Client: Which surface of the target does this binder cover?

Consultant: A helical face of glutamyl-tRNA amidotransferase from Alphaproteobacteria, possibly a single domain of it, where hydrophobic patches lie among charged side chains. Structures and outcomes here are computed rather than measured, with each change judged from a predicted interface.

Client: The target sequence is: MLLDLIKEDLKIAMKAKDTLTVSTLRMVTSAIKNIEINNRISDGSSPVNESQIIQLISKMIKQRKESADIFRTSDRLDLEKKENEEIKIIQKYMPVQIDDNKINSILDVAIEETGSAQIRDMGKVMAFLKDNYSGQMDFGKVSVMLKDKLKS

The starting 82-residue minibinder is: SKEKVLEQIKKVEEMMKNIKPGEYDELQELVVELMQLVRENEPPLIAAELIEKLYEIEPLIEKRAIKEAEKLIKEVREIVEQ

Predicted structure:
Amino acid sequence: MLLDLIKEDLKIAMKAKDTLTVSTLRMVTSAIKNIEINNRISDGSSPVNESQIIQLISKMIKQRKESADIFRTSDRLDLEKKENEEIKIIQKYMPVQIDDNKINSILDVAIEETGSAQIRDMGKVMAFLKDNYSGQMDFGKVSVMLKDKLKS
Amino acid sequence: SKEKVLEQIKKVEEMMKNIKPGEYDELQELVVELMQLVRENEPPLIAAELIEKLYEIEPLIEKRAIKEAEKLIKEVREIVEQ
Repeated sequence: MLLDLIKEDLKIAMKAKDTLTVSTLRMVTSAIKNIEINNRISDGSSPVNESQIIQLISKMIKQRKESADIFRTSDRLDLEKKENEEIKIIQKYMPVQIDDNKINSILDVAIEETGSAQIRDMGKVMAFLKDNYSGQMDFGKVSVMLKDKLKS
Repeated sequence: SKEKVLEQIKKVEEMMKNIKPGEYDELQELVVELMQLVRENEPPLIAAELIEKLYEIEPLIEKRAIKEAEKLIKEVREIVEQ
């Protein structure tokens, strides 16, 4: 399971005294613990699932890209580098990303499988994509591509 | 949200004030948790400023320079309370 891999890599980093990896993976495990607490409150006992971890990691990467841009424009290139190094560590746990050529093919299949023909059907197609391809594509970008396809 | 950040700052401050041998790893964990809460709960510009200071606290804890770390955590609190 992805959580077990993250915990094992944290132990390895601690033994190697890799302080950046330790700090980074502690942030990940802390955030996963918060998801576990919220799951207990909402529905009593659901363990954290792999999709929740992937969504969390995607959000953590986005937050670090935002900080990196701020550090770069503030001429703090040392801190920009540190943010980018944390992104590299966290990206290890993301599934393989789907390139744009394959995204177009997937959209055509998703439109056909959901019976979607019009812009009002975007919600159906996006739900299908999120159920089947979470973490493998940028859904903000994909929604724009899908809107263009459904306009005709 | 902001209240969660302030609660975590308080935990960090209390542990620094009463730090015991063997608690330095736990203090590092509290600071790491604070960094994640800051990213989740503060606007991006404020979060970047806070993260910069929290990165400076980590090596101070490793060196056992807790009085210097206390000064930085006080600065972190002041920024959050603005």

What happens with glutamate in place of both Ala48 and Tyr55, in the binder's third helix?

Consultant: The variant is predicted to bind more weakly. Position 48 leaves the target's Ile70 and Phe71 for Leu79 and a salt bridge to Lys82, near like-charged Glu83. Position 55 trades hydrogen bonds with target Glu83 and Glu86 for one with Ser23. The whole binder shifts, and neither change can be blamed alone.

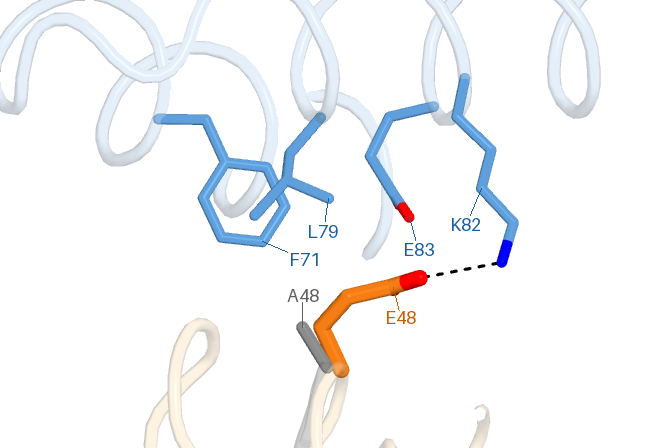
Glutamate (orange) in place of Ala48 (gray), with target Phe71, Leu79, Lys82 and Glu83 (blue) and the old binder overlaid on the new pose. The close-ups each come from a single predicted structure, whose polar contacts are dashed; the text counts only contacts that most of the models share.

Client: Tyrosine in place of Glu33, in the second helix, with arginine in place of Ile51, in the third?

Consultant: The calculation disfavors the pair. Two marginal residues gain partners, Tyr33 meeting target Asn34 and Arg51 pairing with target Glu83. Other contacts go, including binder Ala48 against target Ile70, which may outweigh the gains.

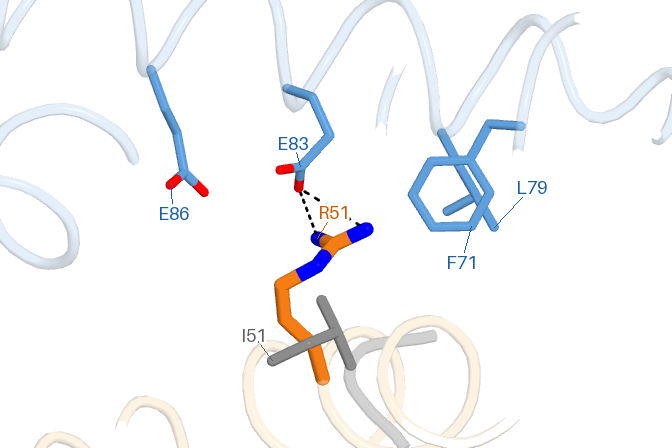
Arginine in place of Ile51, near target Phe71 and Glu83.

Client: Aspartate in place of Tyr55?

Consultant: Weaker binding is predicted. Aspartate forms a salt bridge with target Lys82, but puts negative charge beside Glu83 and Glu86, which the tyrosine hydrogen-bonds. The short acid seems a poor substitute in this setting.

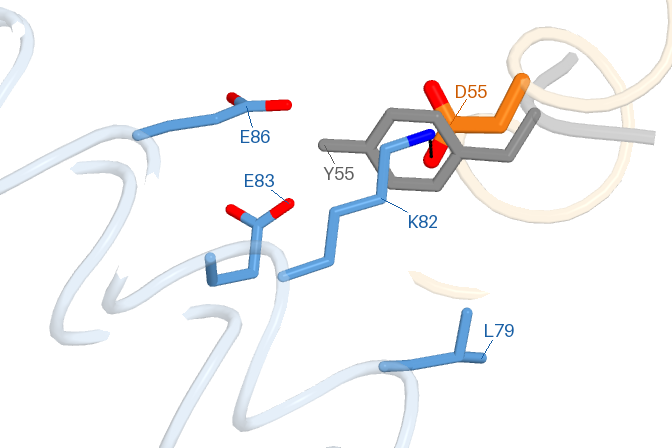
Aspartate in place of Tyr55, near target Lys82, Glu83 and Glu86.

Client: Aspartate in place of Glu33?

Consultant: The prediction hardly moves. A faint contact with target Ser30 becomes a hydrogen bond, while binder Val32 loses target Ser23. The starting design remains the current lead.

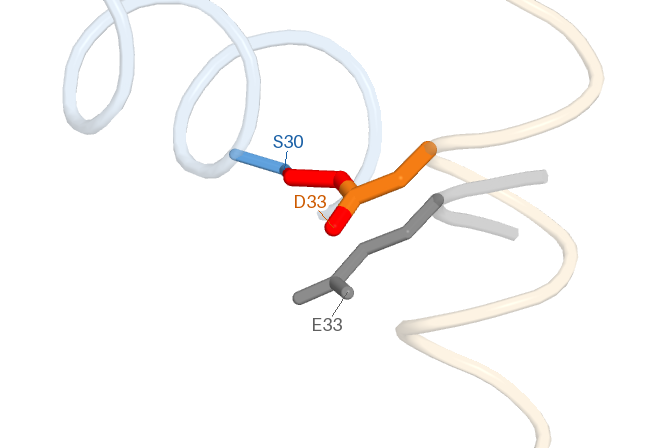
Aspartate in place of Glu33, beside target Ser30.

Client: Serine in place of Val32, in the second helix, and alanine in place of Glu52, in the third?

Consultant: This variant is predicted to bind more tightly and becomes the current lead. Valine lies against target Ser23, Arg26 and Met27, while serine keeps only Met27. Alanine gives up a salt bridge to target Arg76 and just grazes Phe71 and Leu79. Smaller side chains may ease the fit, but the contacts explain little, and the credit cannot be divided.

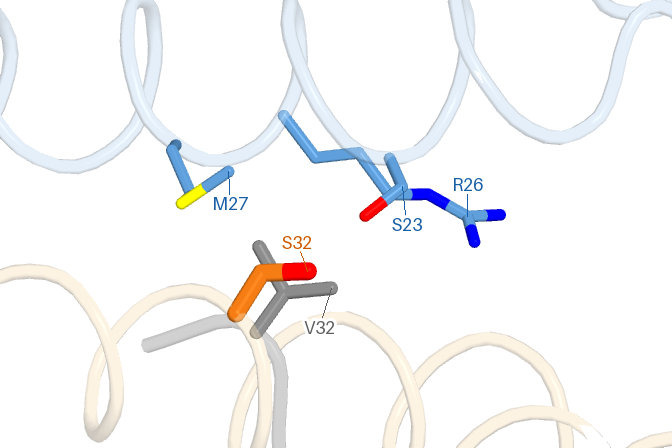
Serine in place of Val32, near target Ser23, Arg26 and Met27.

Client: Isoleucine in place of Leu45 and leucine in place of Ala52, both in the third helix?

Consultant: Predicted binding is far weaker. Leu52 rests against target Leu79, but Ile45 loses most of the original contact with target Ile70. Either that loss or the added bulk at 52 could be responsible.

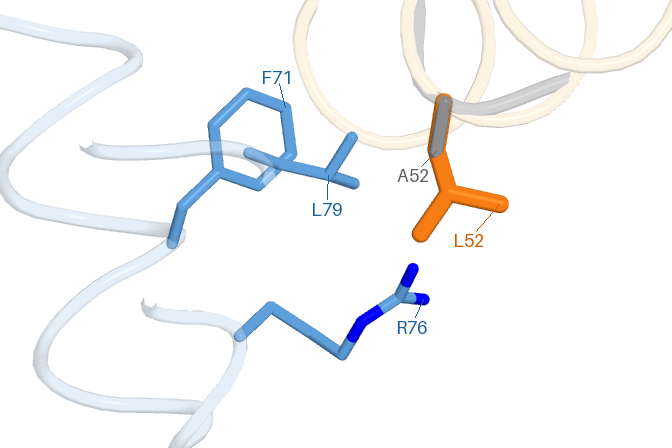
Leucine in place of Ala52, near target Phe71, Arg76 and Leu79.

Client: Phenylalanine in place of Ala48?

Consultant: It is disfavored by the calculation. The ring keeps target Ile70 and Phe71 and adds Ser74, but binder Gln36 and Arg39 lose contacts with target Gln63. Bulk here may disturb how the neighboring helix sits.

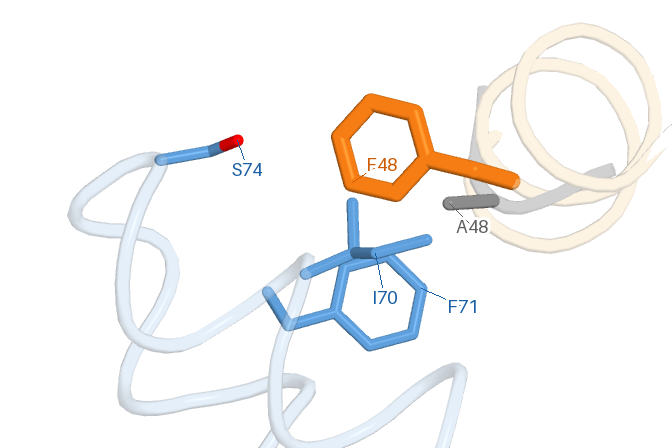
Phenylalanine in place of Ala48, near target Ile70, Phe71 and Ser74.

Client: Glutamine in place of Tyr55?

Consultant: That is predicted to bind more weakly. Glutamine still touches target Lys82 and hydrogen-bonds to Glu83, but lacks the ring's packing against both target glutamates and its bond to Glu86, a plausible cost.

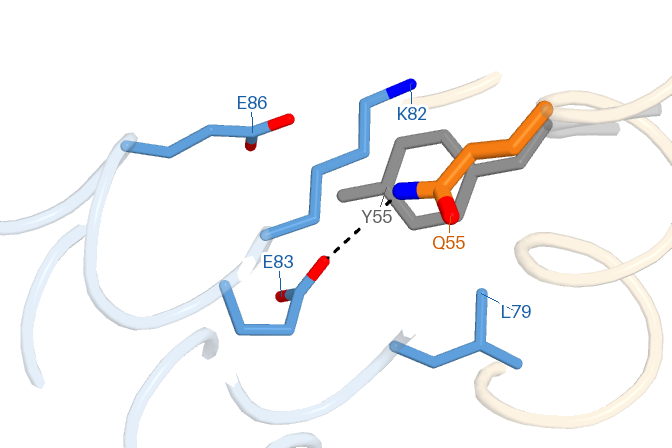
Glutamine in place of Tyr55, near target Lys82, Glu83 and Glu86.

Client: Asparagine in place of Pro44, early in the third helix?

Consultant: It comes out about level. Proline only brushes target Glu66 and Ile70. Asparagine hydrogen-bonds to Glu66, but an exposed bond must compete with water and may gain little.

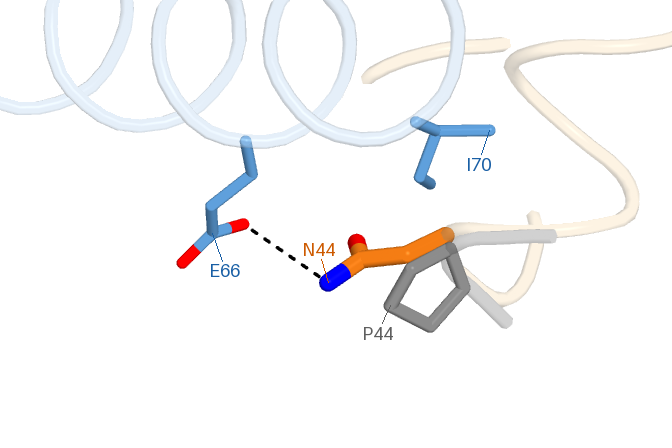
Asparagine in place of Pro44, near target Glu66 and Ile70.

Client: Lysine in place of Glu58, farther along that helix?

Consultant: The calculation is indifferent. The hydrogen bond to target Ser23 goes, while new contacts, including binder Ile51 with target Phe71, may compensate.

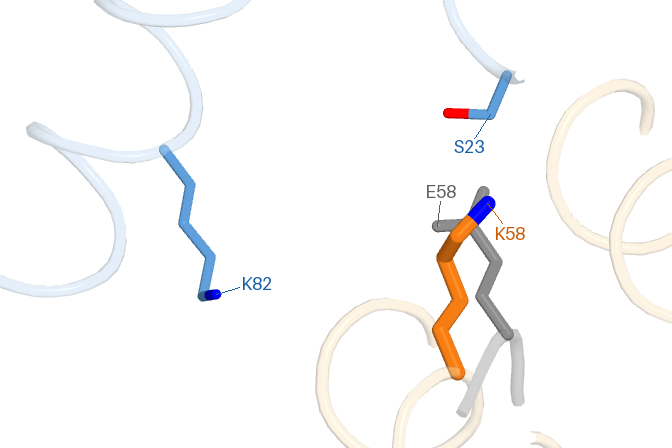
Lysine in place of Glu58, near target Ser23 and Lys82.

Client: Alanine in place of Ser32?

Consultant: Predicted binding is about the same. Alanine keeps target Met27 and adds Arg26, suggesting that the hydroxyl is dispensable here. The current lead keeps serine.

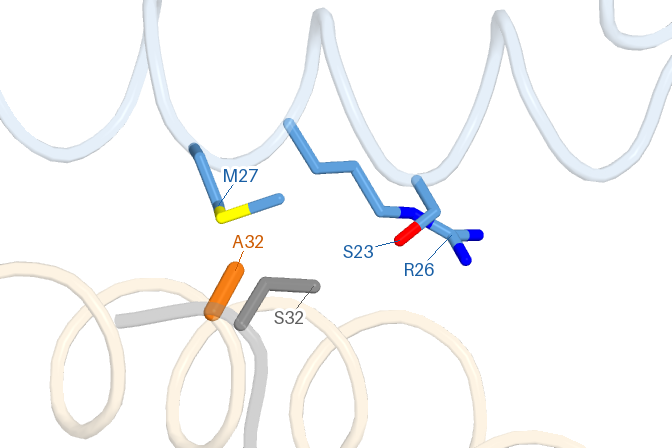
Alanine in place of Ser32, near target Ser23, Arg26 and Met27.

Client: Tyrosine in place of Glu58?

Consultant: It is neither favored nor disfavored. Packing against target Ser23 replaces the hydrogen bond, so this position appears to accept quite different chemistries.

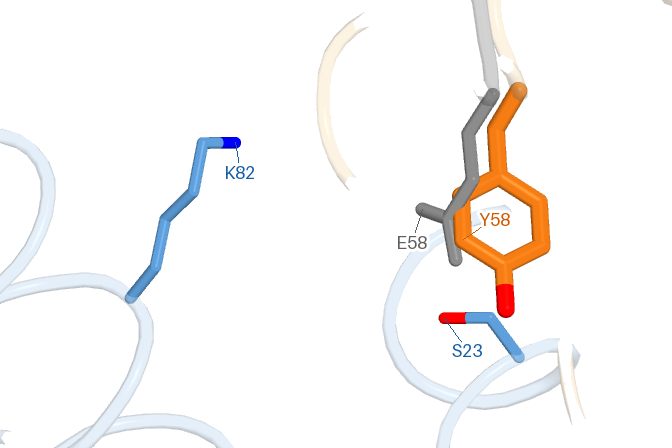
Tyrosine in place of Glu58, near target Ser23 and Lys82.

Client: Lysine in place of Glu29, in the second helix?

Consultant: Tighter binding is predicted, and the change joins the current lead. Glutamate scarcely reaches target Arg26, whereas lysine lies along it, despite the like charge of target Lys33 nearby. Binder Ser32 also gains contact with Arg26 and a hydrogen bond to target Ser23. Closer packing may outweigh the repulsion.

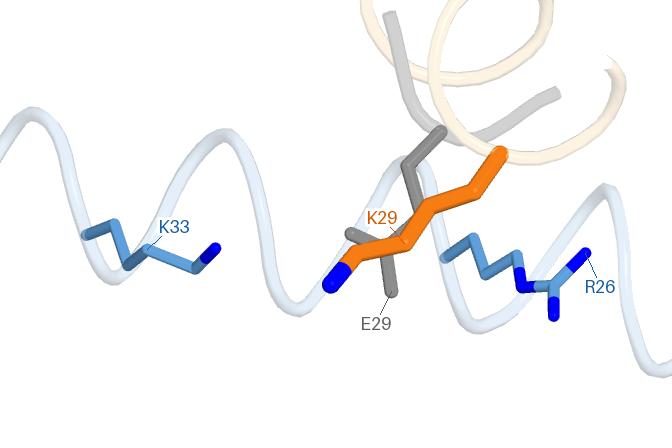
Lysine in place of Glu29, near target Arg26 and Lys33.

Client: Serine in place of Glu40, late in the second helix?

Consultant: The prediction is essentially unchanged. Glancing contacts with target Ala31, Asn34 and Gln63 give way to a hydrogen bond with Gln63, without evident benefit.

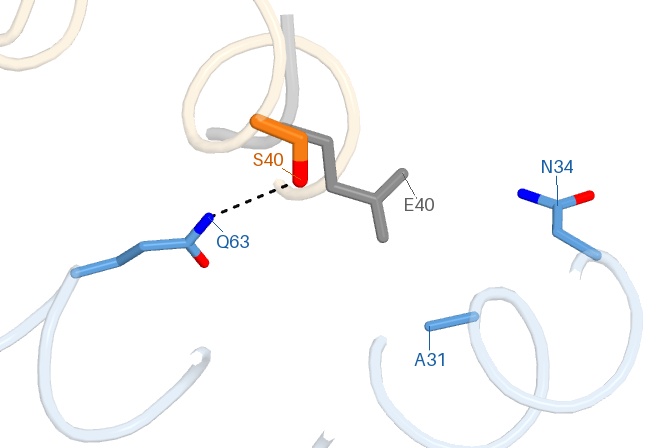
Serine in place of Glu40, near target Ala31, Asn34 and Gln63.

Client: Tryptophan in place of Asp25, early in that helix?

Consultant: The variant is predicted to bind more weakly. Tryptophan covers target Met14, Val22 and Arg26 but sacrifices the salt bridge to Arg26, and binder Glu58 loses its bond to target Ser23. The charge pair seems worth more than the extra surface.

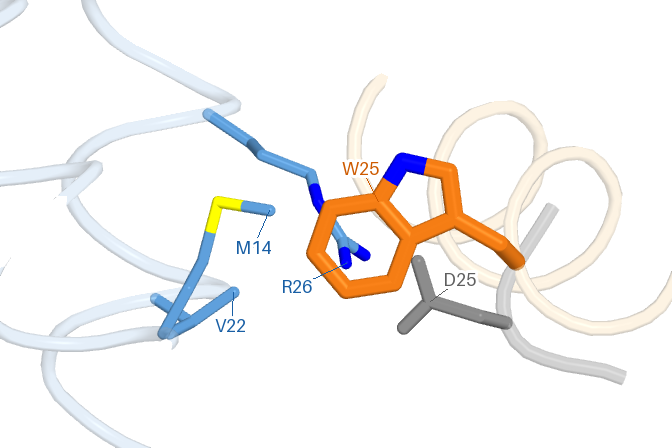
Tryptophan in place of Asp25, near target Met14, Val22 and Arg26.

Client: Arginine in place of Gln36, also in the second helix?

Consultant: The calculation disfavors it. Glutamine touches target Met27 and Ala31, while arginine keeps only Ala31, and binder Ser32 loses its bond to target Ser23. A long, charged side chain may suit this nonpolar patch poorly.

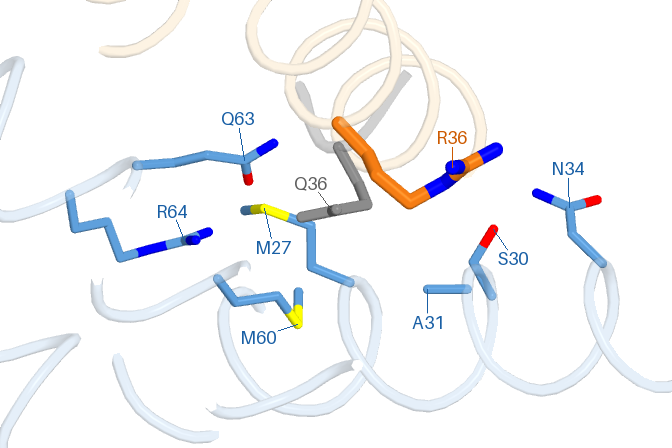
Arginine in place of Gln36, near target Met27, Ala31 and Gln63.

Client: Lysine in place of Tyr55?

Consultant: It roughly ties with the current lead. A salt bridge to target Glu86 replaces the packing against Lys82 and the hydrogen bonds to Glu83 and Glu86, apparently a fair exchange.

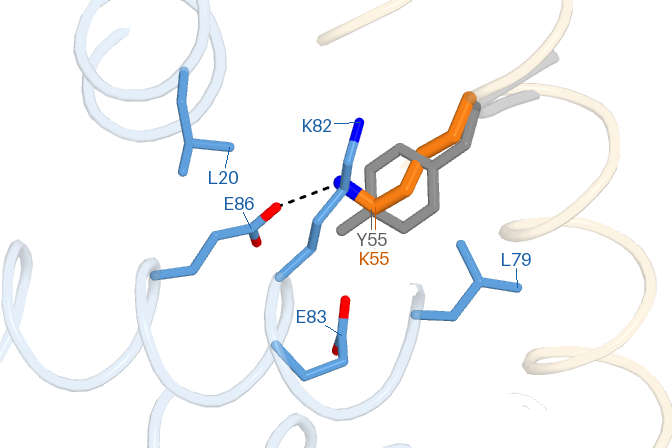
Lysine in place of Tyr55, near target Lys82, Glu83 and Glu86.

Client: Glutamate in place of Tyr55, on its own?

Consultant: Predicted binding holds about steady, and tyrosine stays. Glutamate touches target Leu79 and pairs with Lys82, perhaps offsetting repulsion from Glu83 and Glu86. Negative charge alone therefore cannot explain the aspartate result. Reach may matter, as may the changes now in the current lead.

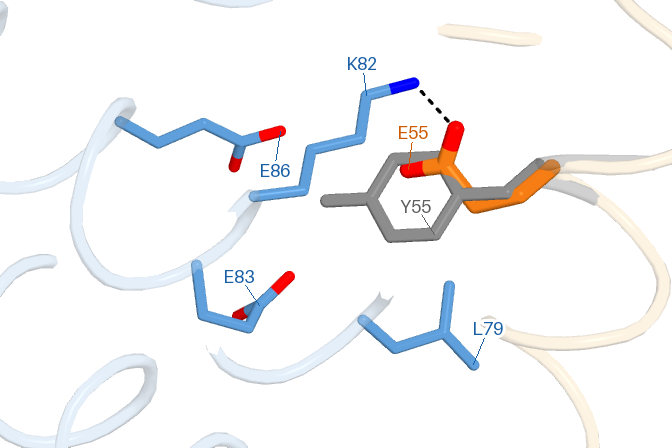
Glutamate in place of Tyr55, near target Leu79, Lys82, Glu83 and Glu86.

Client: Histidine in place of Arg39, in the second helix?

Consultant: This is favored by the calculation and is kept. Arginine forms salt bridges with target Glu83 and Glu86 but presses against like-charged Arg64. Histidine, shorter and probably neutral, nestles against target Gln63 and Arg64, which may relieve repulsion. Binder Gln36 gains a hydrogen bond to Arg64, and binder Ile51 and Tyr55 reach target Phe71 and Leu79, respectively.

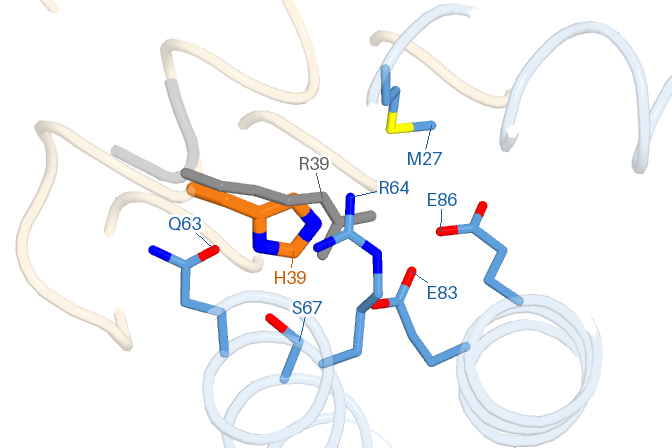
Histidine in place of Arg39, near target Gln63, Arg64, Glu83 and Glu86.

Client: Which design is best overall?

Consultant: The one carrying Lys29, Ser32, His39 and Ala52. It is predicted to bind far more tightly than the start, with a confidently modelled interface. Its sequence is: SKEKVLEQIKKVEEMMKNIKPGEYDELQKLVSELMQLVHENEPPLIAAELIAKLYEIEPLIEKRAIKEAEKLIKEVREIVEQ

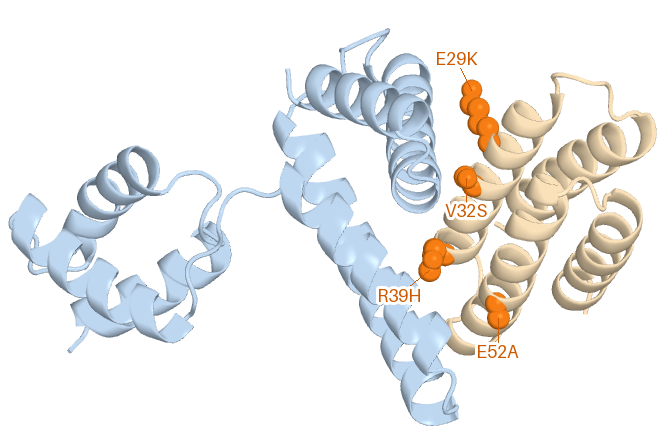
The final complex, with the target pale blue, the binder pale orange and the changed side chains as orange spheres.

Client: So what does this target want from a binder?

Consultant: The predictions favor two closely seated helices. On the binder's second helix, they favor aspartate at 25 and lysine at 29 against target Arg26, a small residue at 32, Met35 and Gln36 over target Met27, and histidine at 39 beside target Arg64.

On the third, they favor keeping Leu45, Ala48, Ile51 and Ala52 as a nonpolar face over target Ile70 and Phe71. Binder Tyr55 reaches target Glu83 and Glu86, though lysine or glutamate does about as well in a later design. Binder positions 40, 44 and 58 tolerate the alternatives tried.

The predictions argue against large rings at 25 or 48, arginine at 36, aspartate or glutamine at 55 in the settings tried, and especially isoleucine at 45 combined with leucine at 52. Added contacts alone are a poor guide to what this surface favors.